Side-chain changes in a nanobody against ribosome-binding factor A

The target was ribosome-binding factor A from an Actinomycetota bacterium: MADVARARRLAERIKVLIAESLDRVIKNPDLGMVTITDVRVTPDLAHATVFYTVYGSTDEVNTTIEIMARNTGRIRGEVGRHLQIRVTPTLEFVIDEVPATAASLAALLAEAKARDAEVARLAAEAKYAGEENPYREPKTDDEE

The starting nanobody, numbered sequentially rather than by an antibody scheme, was: EVQLVESGGGLVQAGGSLRLSCVASGITVRNRVLAWYRQPPGNERDWVATIGVTMTYYADSVKGRFTVSRDNAKNTLYLQMNSLEPEDTATYYCWDYRLEIWGQGTLVTVSS

In silico complex, binder last:
Amino acid sequence: MADVARARRLAERIKVLIAESLDRVIKNPDLGMVTITDVRVTPDLAHATVFYTVYGSTDEVNTTIEIMARNTGRIRGEVGRHLQIRVTPTLEFVIDEVPATAASLAALLAEAKARDAEVARLAAEAKYAGEENPYREPKTDDEE
Amino acid sequence: EVQLVESGGGLVQAGGSLRLSCVASGITVRNRVLAWYRQPPGNERDWVATIGVTMTYYADSVKGRFTVSRDNAKNTLYLQMNSLEPEDTATYYCWDYRLEIWGQGTLVTVSS
């Protein structure tokens, strides 16, 4: 059984490293305002999920999601340089859609109101068919 | 109100198969990072599998035998368990990584 405390310490290290390096590693002016909110590492220490938020319009958020996904390998390389461990965990960047605390409730309500206003505006303009659904099923784990 | 409800557990002989379900309400399973854990009798909860947005991850003890998947239309996470062994006997729990919420669990008993 992998050590839960070790996974938590590794997650905190990864969180700091990513937060400090994003702007340096990703040189794309279309990258939005990214905040790393949490990192979780699987108990076998092999895989990390990086939760983040993006401040901006729907288009800016979607562009940033694509940029983060395209640059995941580059960010993993930077993290690996600083961790001093034998195998760097794989990274997956995931939008953090729900704040974790009651202190974030005001932010969640503001986001919900902004989304409602955007939906209402789009509905008033014409027949809007809803959101696009481009993704496929997830892949199985890769060994590194 | 967010809830995760597991089902599909039961008694099965070694070598058999079961499929567990975790139905979500209050959230969509689409684009969420979800996991299966299990708690053997008298022991701590052990990680089994994680389904991310594009990737799935498995504990070494279940790799090759278990498969995690999701059905967005039914808002359900699945765990397909094949080649079951007595050591797989446990209460199986669904877990949301971000909200840190658990379901109530479903019991799987694998007899020799």

All structures and effects on binding were computed with a model, and none was measured.

The first variant combined T54S and M55K in CDR2, and predicted binding was much weaker. In the starting design, T54 had hydrogen-bonded to target E92 through both backbone and side chain, while M55 only grazed target E92 and P138. Serine kept a hydroxyl and lysine might have suited a nearby glutamate, but the variant could not be placed reliably, leaving the loss unexplained.

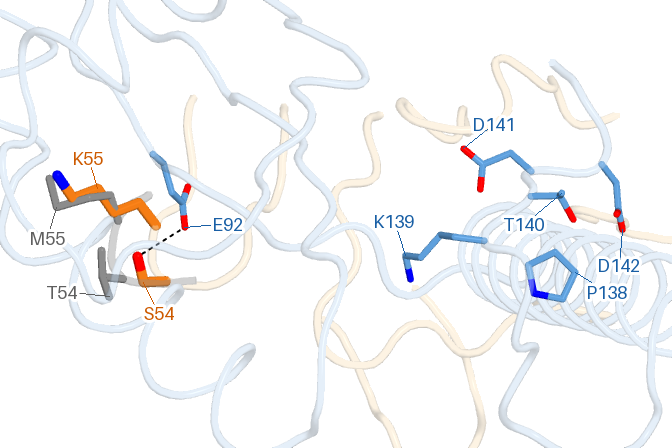
T54S and M55K near target E92 and P138, with old side chains in gray, new ones in orange and target residues in blue. Dashes in these pictures mark polar contacts in a single prediction; the discussion ignores those that don't recur across predictions.

With M55Q in CDR2 and E100D in CDR3, predicted affinity rose above that of the starting design. Q55 only brushed target E92. The shorter D100 gave up the packing and salt bridge that E100 had made with target R40, and the nanobody shifted on the target. These contacts offered no clear reason for the gain, but both changes were carried forward.

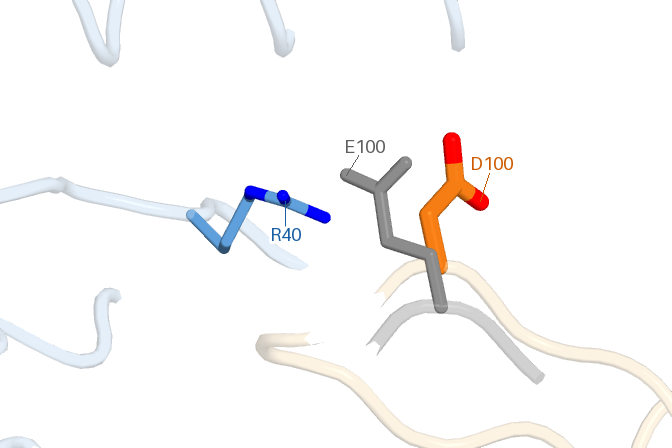
E100D beside target R40.

Adding V33I in CDR1 and Y57R in CDR2 made predicted affinity fall sharply. V33 had rested against target F51 and V94, and Y57 against target H47. No dependable complex emerged for the variant. Isoleucine may have crowded the hydrophobic patch, or arginine may have been a poor substitute for a ring beside the histidine, and the pair could not separate these possibilities.

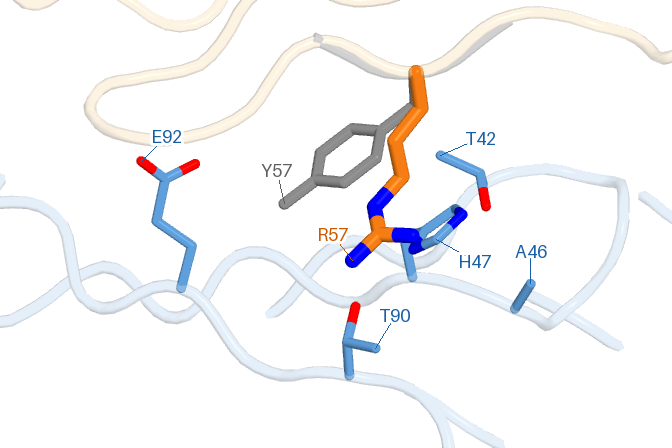
Y57R near target H47, T90 and E92, with the variant laid onto the earlier pose.

The next variant paired T54N in CDR2 with Y97H in CDR3, and its predicted binding was far weaker than that of the best design so far. Both original residues had made backbone hydrogen bonds to target strands, T54 to target E92 and Y97 to target R40. Y97 had also packed against target R40 and T49. The replacements may have unsettled either attachment, though the modelled arrangement was too uncertain to tell.

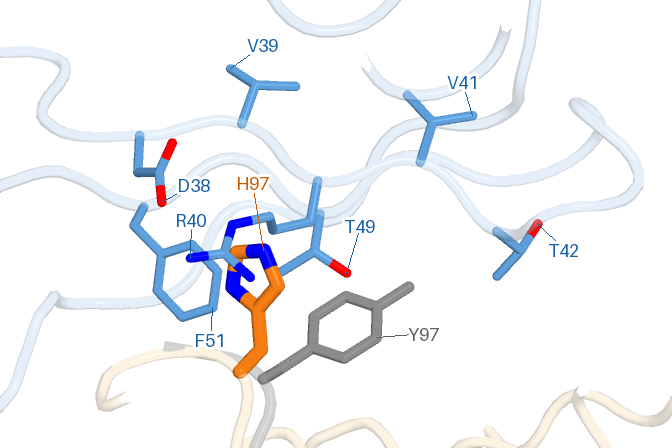
Y97H superimposed on the earlier pose, among target R40, T42, T49 and F51.

A single change in CDR3, W95E, strengthened predicted binding. The tryptophan had made only glancing contact with target R40, whereas the glutamate formed a salt bridge with it as the pose adjusted. The gain plausibly came from giving that arginine an acidic partner again. This variant became the best design so far.

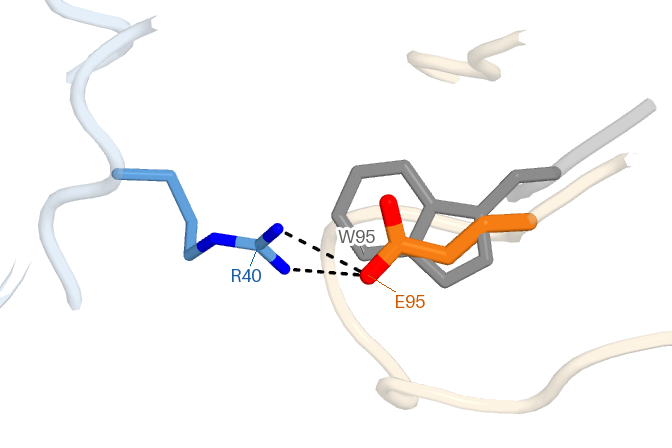
W95E next to target R40.

When Y57E and E95Q were introduced together, predicted affinity fell steeply, and the nanobody had no well-defined position on the target. Neutral glutamine could not reproduce the salt bridge from E95 to target R40, and glutamate at position 57 lacked the ring that had lain against target H47. Either loss could have contributed.

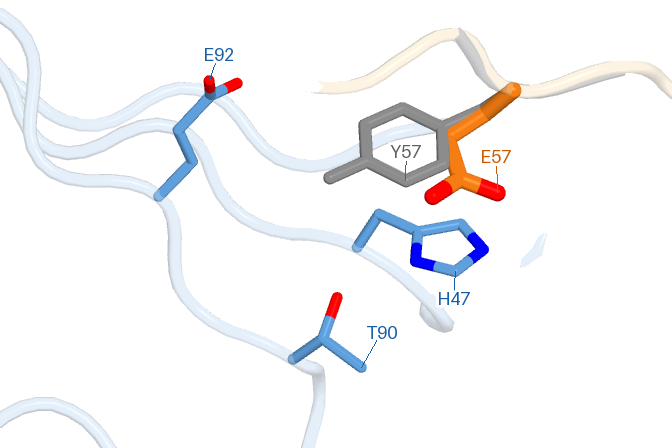
Y57E overlaid on the earlier pose, with target H47, T90 and E92.

R32G in CDR1, together with Y97F, gave weaker predicted binding. Glycine lost the hydrogen bond from R32 to the backbone of target E97. F97 kept the backbone hydrogen bond and packing with target R40 and also reached target T42. Nearby, however, binder E95 lost its salt bridge, and binder R98 gained a backbone hydrogen bond to target R40 while bringing its positive charge close to that arginine. The lost bonds and possible repulsion may have outweighed the new contacts.

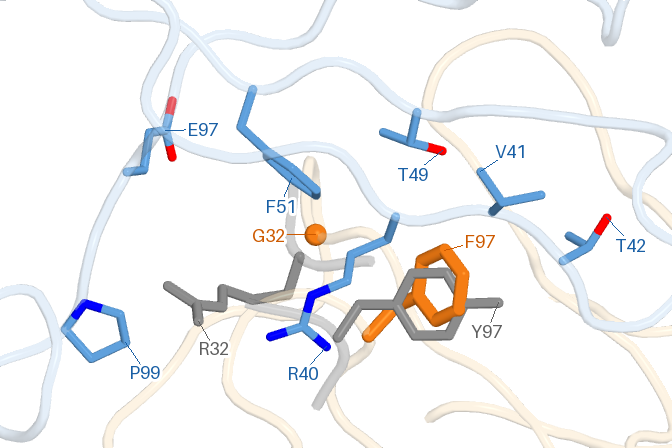
Y97F and R32G with target R40, T42, F51 and E97.

On its own, R98V in CDR3 caused a large fall in predicted affinity. R98 had formed salt bridges with target D38 and D96 and packed against both, as well as against target F51. The variant yielded no trustworthy pose, but a short, neutral valine could supply neither the charge nor the reach. Arginine seemed well matched to this site, where acidic groups lay beside an aromatic surface.

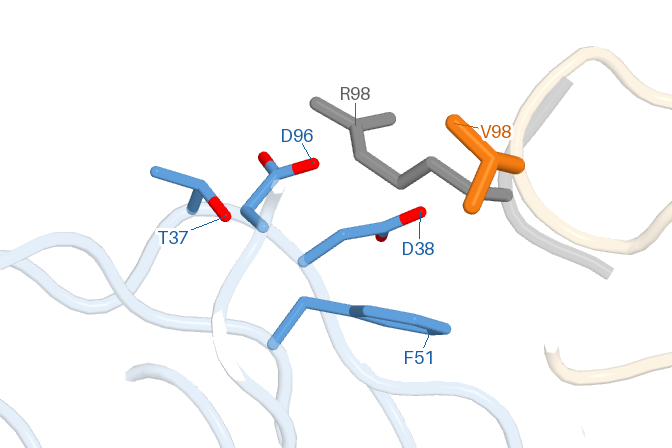
R98V placed on the earlier pose, near target D38, F51 and D96.

Two CDR2 changes, V53Y and Y57N, left predicted binding about the same. Y53 retained the backbone hydrogen bond to target E92 but lost the valine's packing against target V94. N57 still lay against target H47 and now hydrogen-bonded to it. In the shifted pose, binder Q55 also bonded to the backbone of target L91 and packed against target E92. Gains and losses apparently balanced, and neither change was kept.

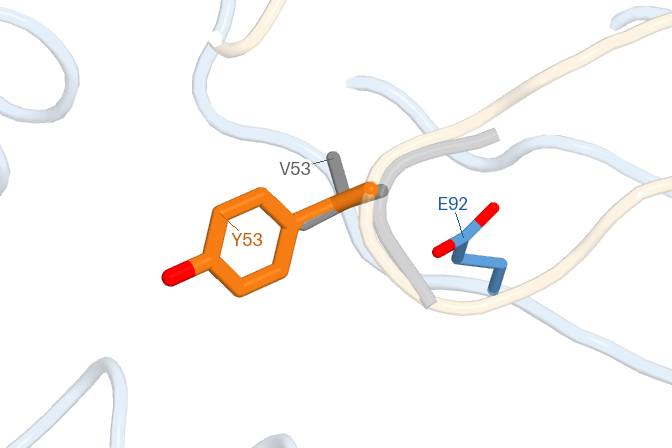
V53Y beside target E92, with the old binder laid onto the new pose.

For the variant carrying Y57M and R98Q, predicted binding was much weaker. Most of the packing survived: M57 still met target H47, Q98 met target F51 and D96, and binder Y97 gained contact with target F51. However, the salt bridges from position 98 to target D38 and D96 gave way to a hydrogen bond to D96. Taken with R98V, this suggested that the positive charge mattered, although a cost from Y57M could not be excluded.

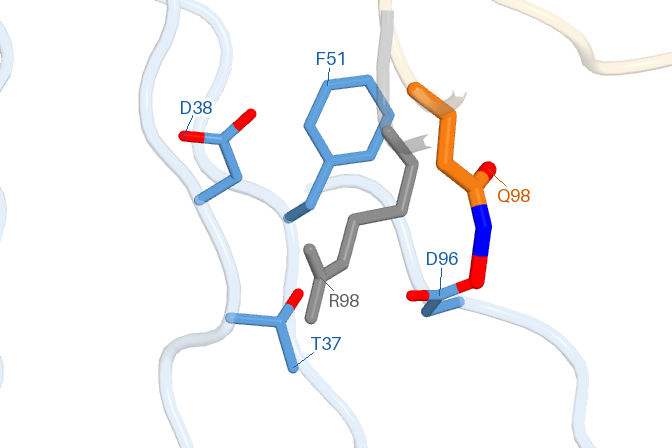
R98Q among target T37, D38, F51 and D96.

Changing adjacent CDR3 residues with Y97K and R98L lowered predicted affinity greatly, and no convincing binding arrangement was found. The pair removed both the ring that had packed against target R40 and the charge that had paired with target D38 and D96. Lysine preserved the loop's net charge, but probably put it near the target's arginine, where it would be less welcome.

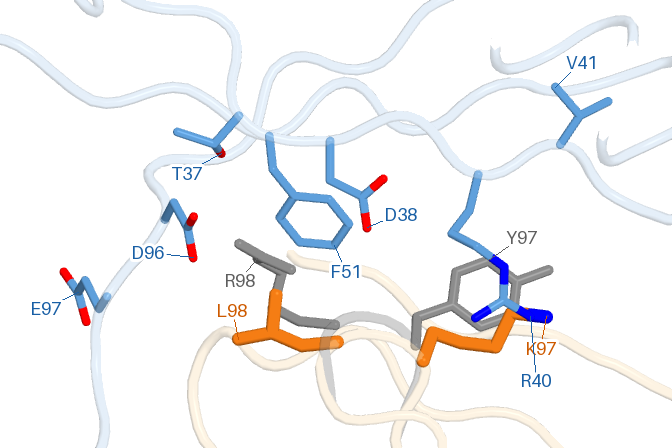
R98L and Y97K mapped onto the earlier pose, with target D38, R40, F51 and D96.

T50L and V53I, both in CDR2, raised predicted affinity. T50 had scarcely reached target T42, and the leucine packed against it. I53 kept the backbone hydrogen bond to target E92 and the contact with target V94. Elsewhere in the binder, framework Y37 gained a hydrogen bond to target R40, Y57 gained one to target T90, and Y97 packed against target F51. The somewhat larger aliphatic side chains may have seated the whole face better, and both were carried forward.

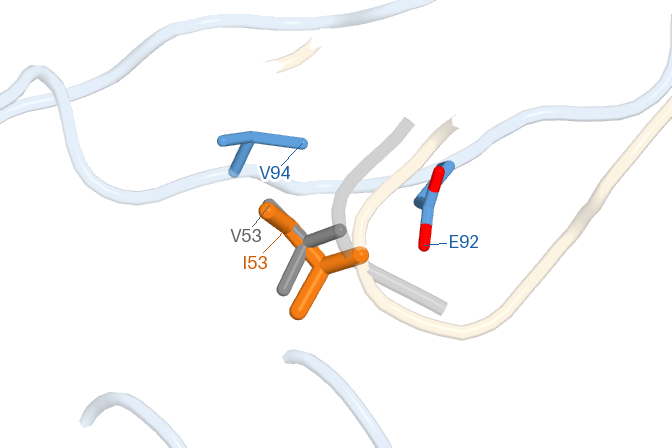
V53I with target E92 and V94.

Y97I alone made no appreciable difference to predicted affinity. Isoleucine preserved the backbone hydrogen bond to target R40 and the packing against target R40 and F51, though not T49. As the pose moved, binder Y37 and E95 lost their bonds to target R40. Binder R98 gained packing against target D38 and a backbone hydrogen bond to target R40, with the like charges again close. An aromatic ring thus seemed dispensable here, but the best design so far kept its tyrosine.

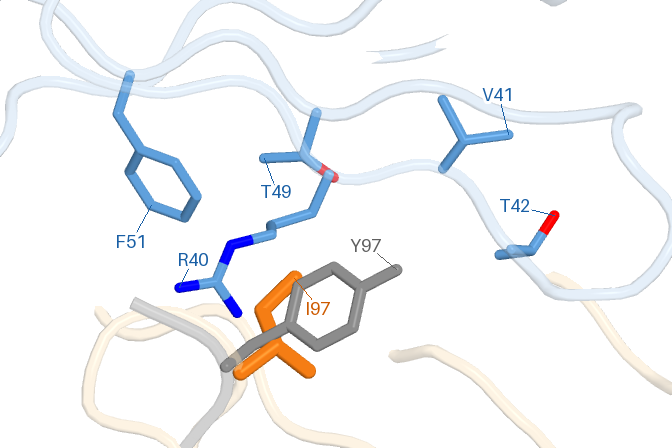
Y97I surrounded by target R40, T42, T49 and F51.

N31T in CDR1 came with D100E, a return to the starting residue, and predicted binding grew stronger. T31, like the asparagine, only skimmed target E97. The longer E100 packed against target R40, although it also approached the like charge of target D38. That packing may have helped, but the opposite change had been part of an earlier gain, so no general preference for glutamate followed. Both changes were retained.

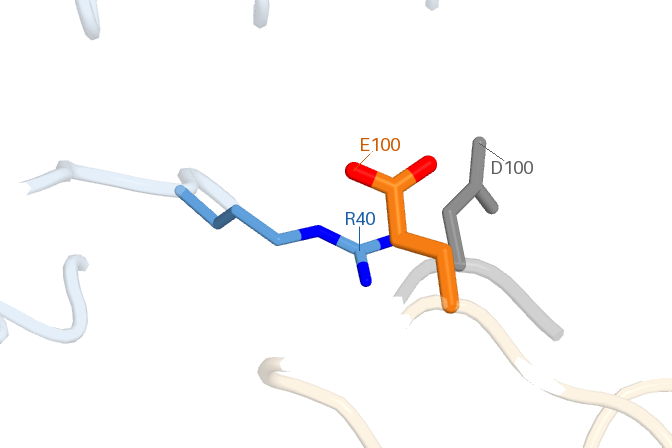
D100E alongside target R40.

Placing aromatic residues in CDR2 with I53Y and T54W weakened predicted binding. Both backbone hydrogen bonds to target E92 persisted, and Y53 still met target V94, but W54 replaced the threonine's side-chain hydrogen bond to target E92 with packing. The nanobody also moved, so that its V33, Y57 and L99 lost their contacts with target F51, T90 and P99, respectively. The extra bulk seemed to be accommodated at the expense of the wider interface.

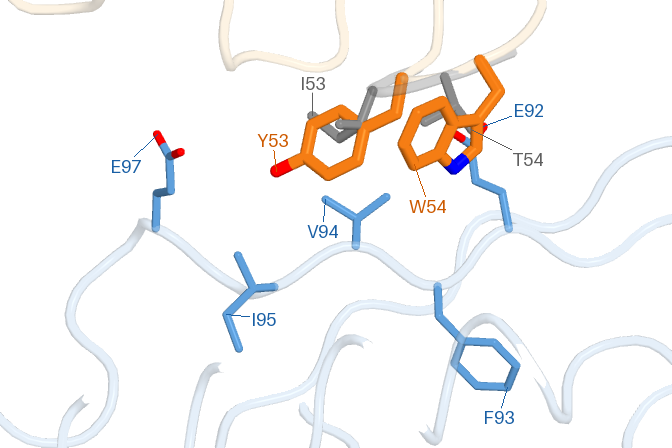
I53Y and T54W near target E92, F93 and V94.

E95W restored the starting tryptophan in CDR3, and predicted affinity fell far below that of the best design so far. The change removed the acid that had paired with target R40, and the complex could no longer be modelled with confidence. This agreed with the earlier gain from W95E. Since early designs had accommodated tryptophan, its cost probably depended on the surrounding changes too.

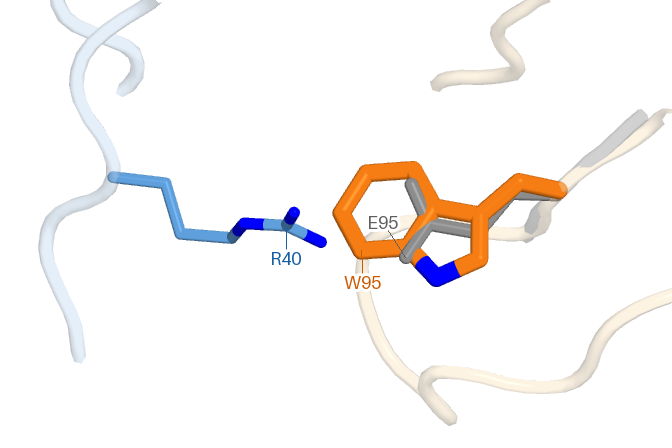
E95W set onto the earlier pose, beside target R40.

The best design overall carried N31T, T50L, V53I, M55Q and W95E. Its interface was modelled with confidence, and its predicted binding was much stronger than that of the starting nanobody. Its sequence was: EVQLVESGGGLVQAGGSLRLSCVASGITVRTRVLAWYRQPPGNERDWVALIGITQTYYADSVKGRFTVSRDNAKNTLYLQMNSLEPEDTATYYCEDYRLEIWGQGTLVTVSS

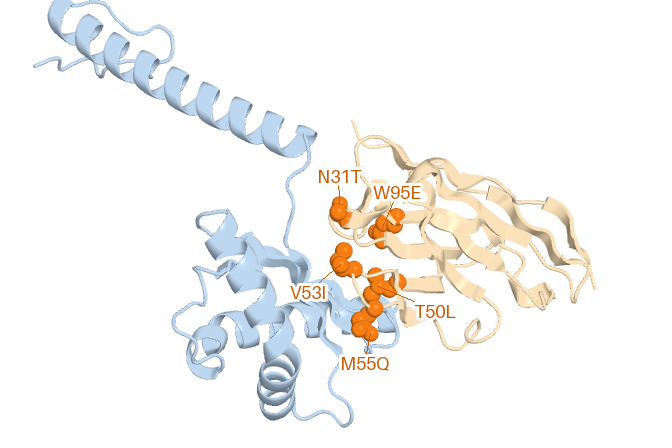
The whole final complex, with the target in pale blue, the binder in pale orange and side chains that differ from the start as orange spheres.

The predictions favored a binder that matched the charges on and beside the target's strands. The clearest evidence, from single changes, supported arginine at binder position 98, reaching target D38, D96 and F51, and glutamate at position 95, facing target R40. That latter salt bridge could apparently be offset by other contacts, as with Y97I. Binder position 97 accepted tyrosine or isoleucine, each packing against target R40 and F51 while keeping a backbone hydrogen bond.

In CDR2, where the evidence came from paired changes, the predictions favored leucine at 50 against target T42, isoleucine at 53 against target V94, and threonine at 54 bonded to target E92. Tyrosine at 57 suited target H47 and T90, though asparagine was tolerated in one pairing. Binder R32 and V33 supported the interface from CDR1, and framework W47, never varied, covered the target loop from T42 to D44. The predictions argued against neutral residues at binder position 98 and tryptophan at 95, and, less certainly, against charged residues at 57, histidine or lysine at 97, and bulky rings at 53 and 54 together.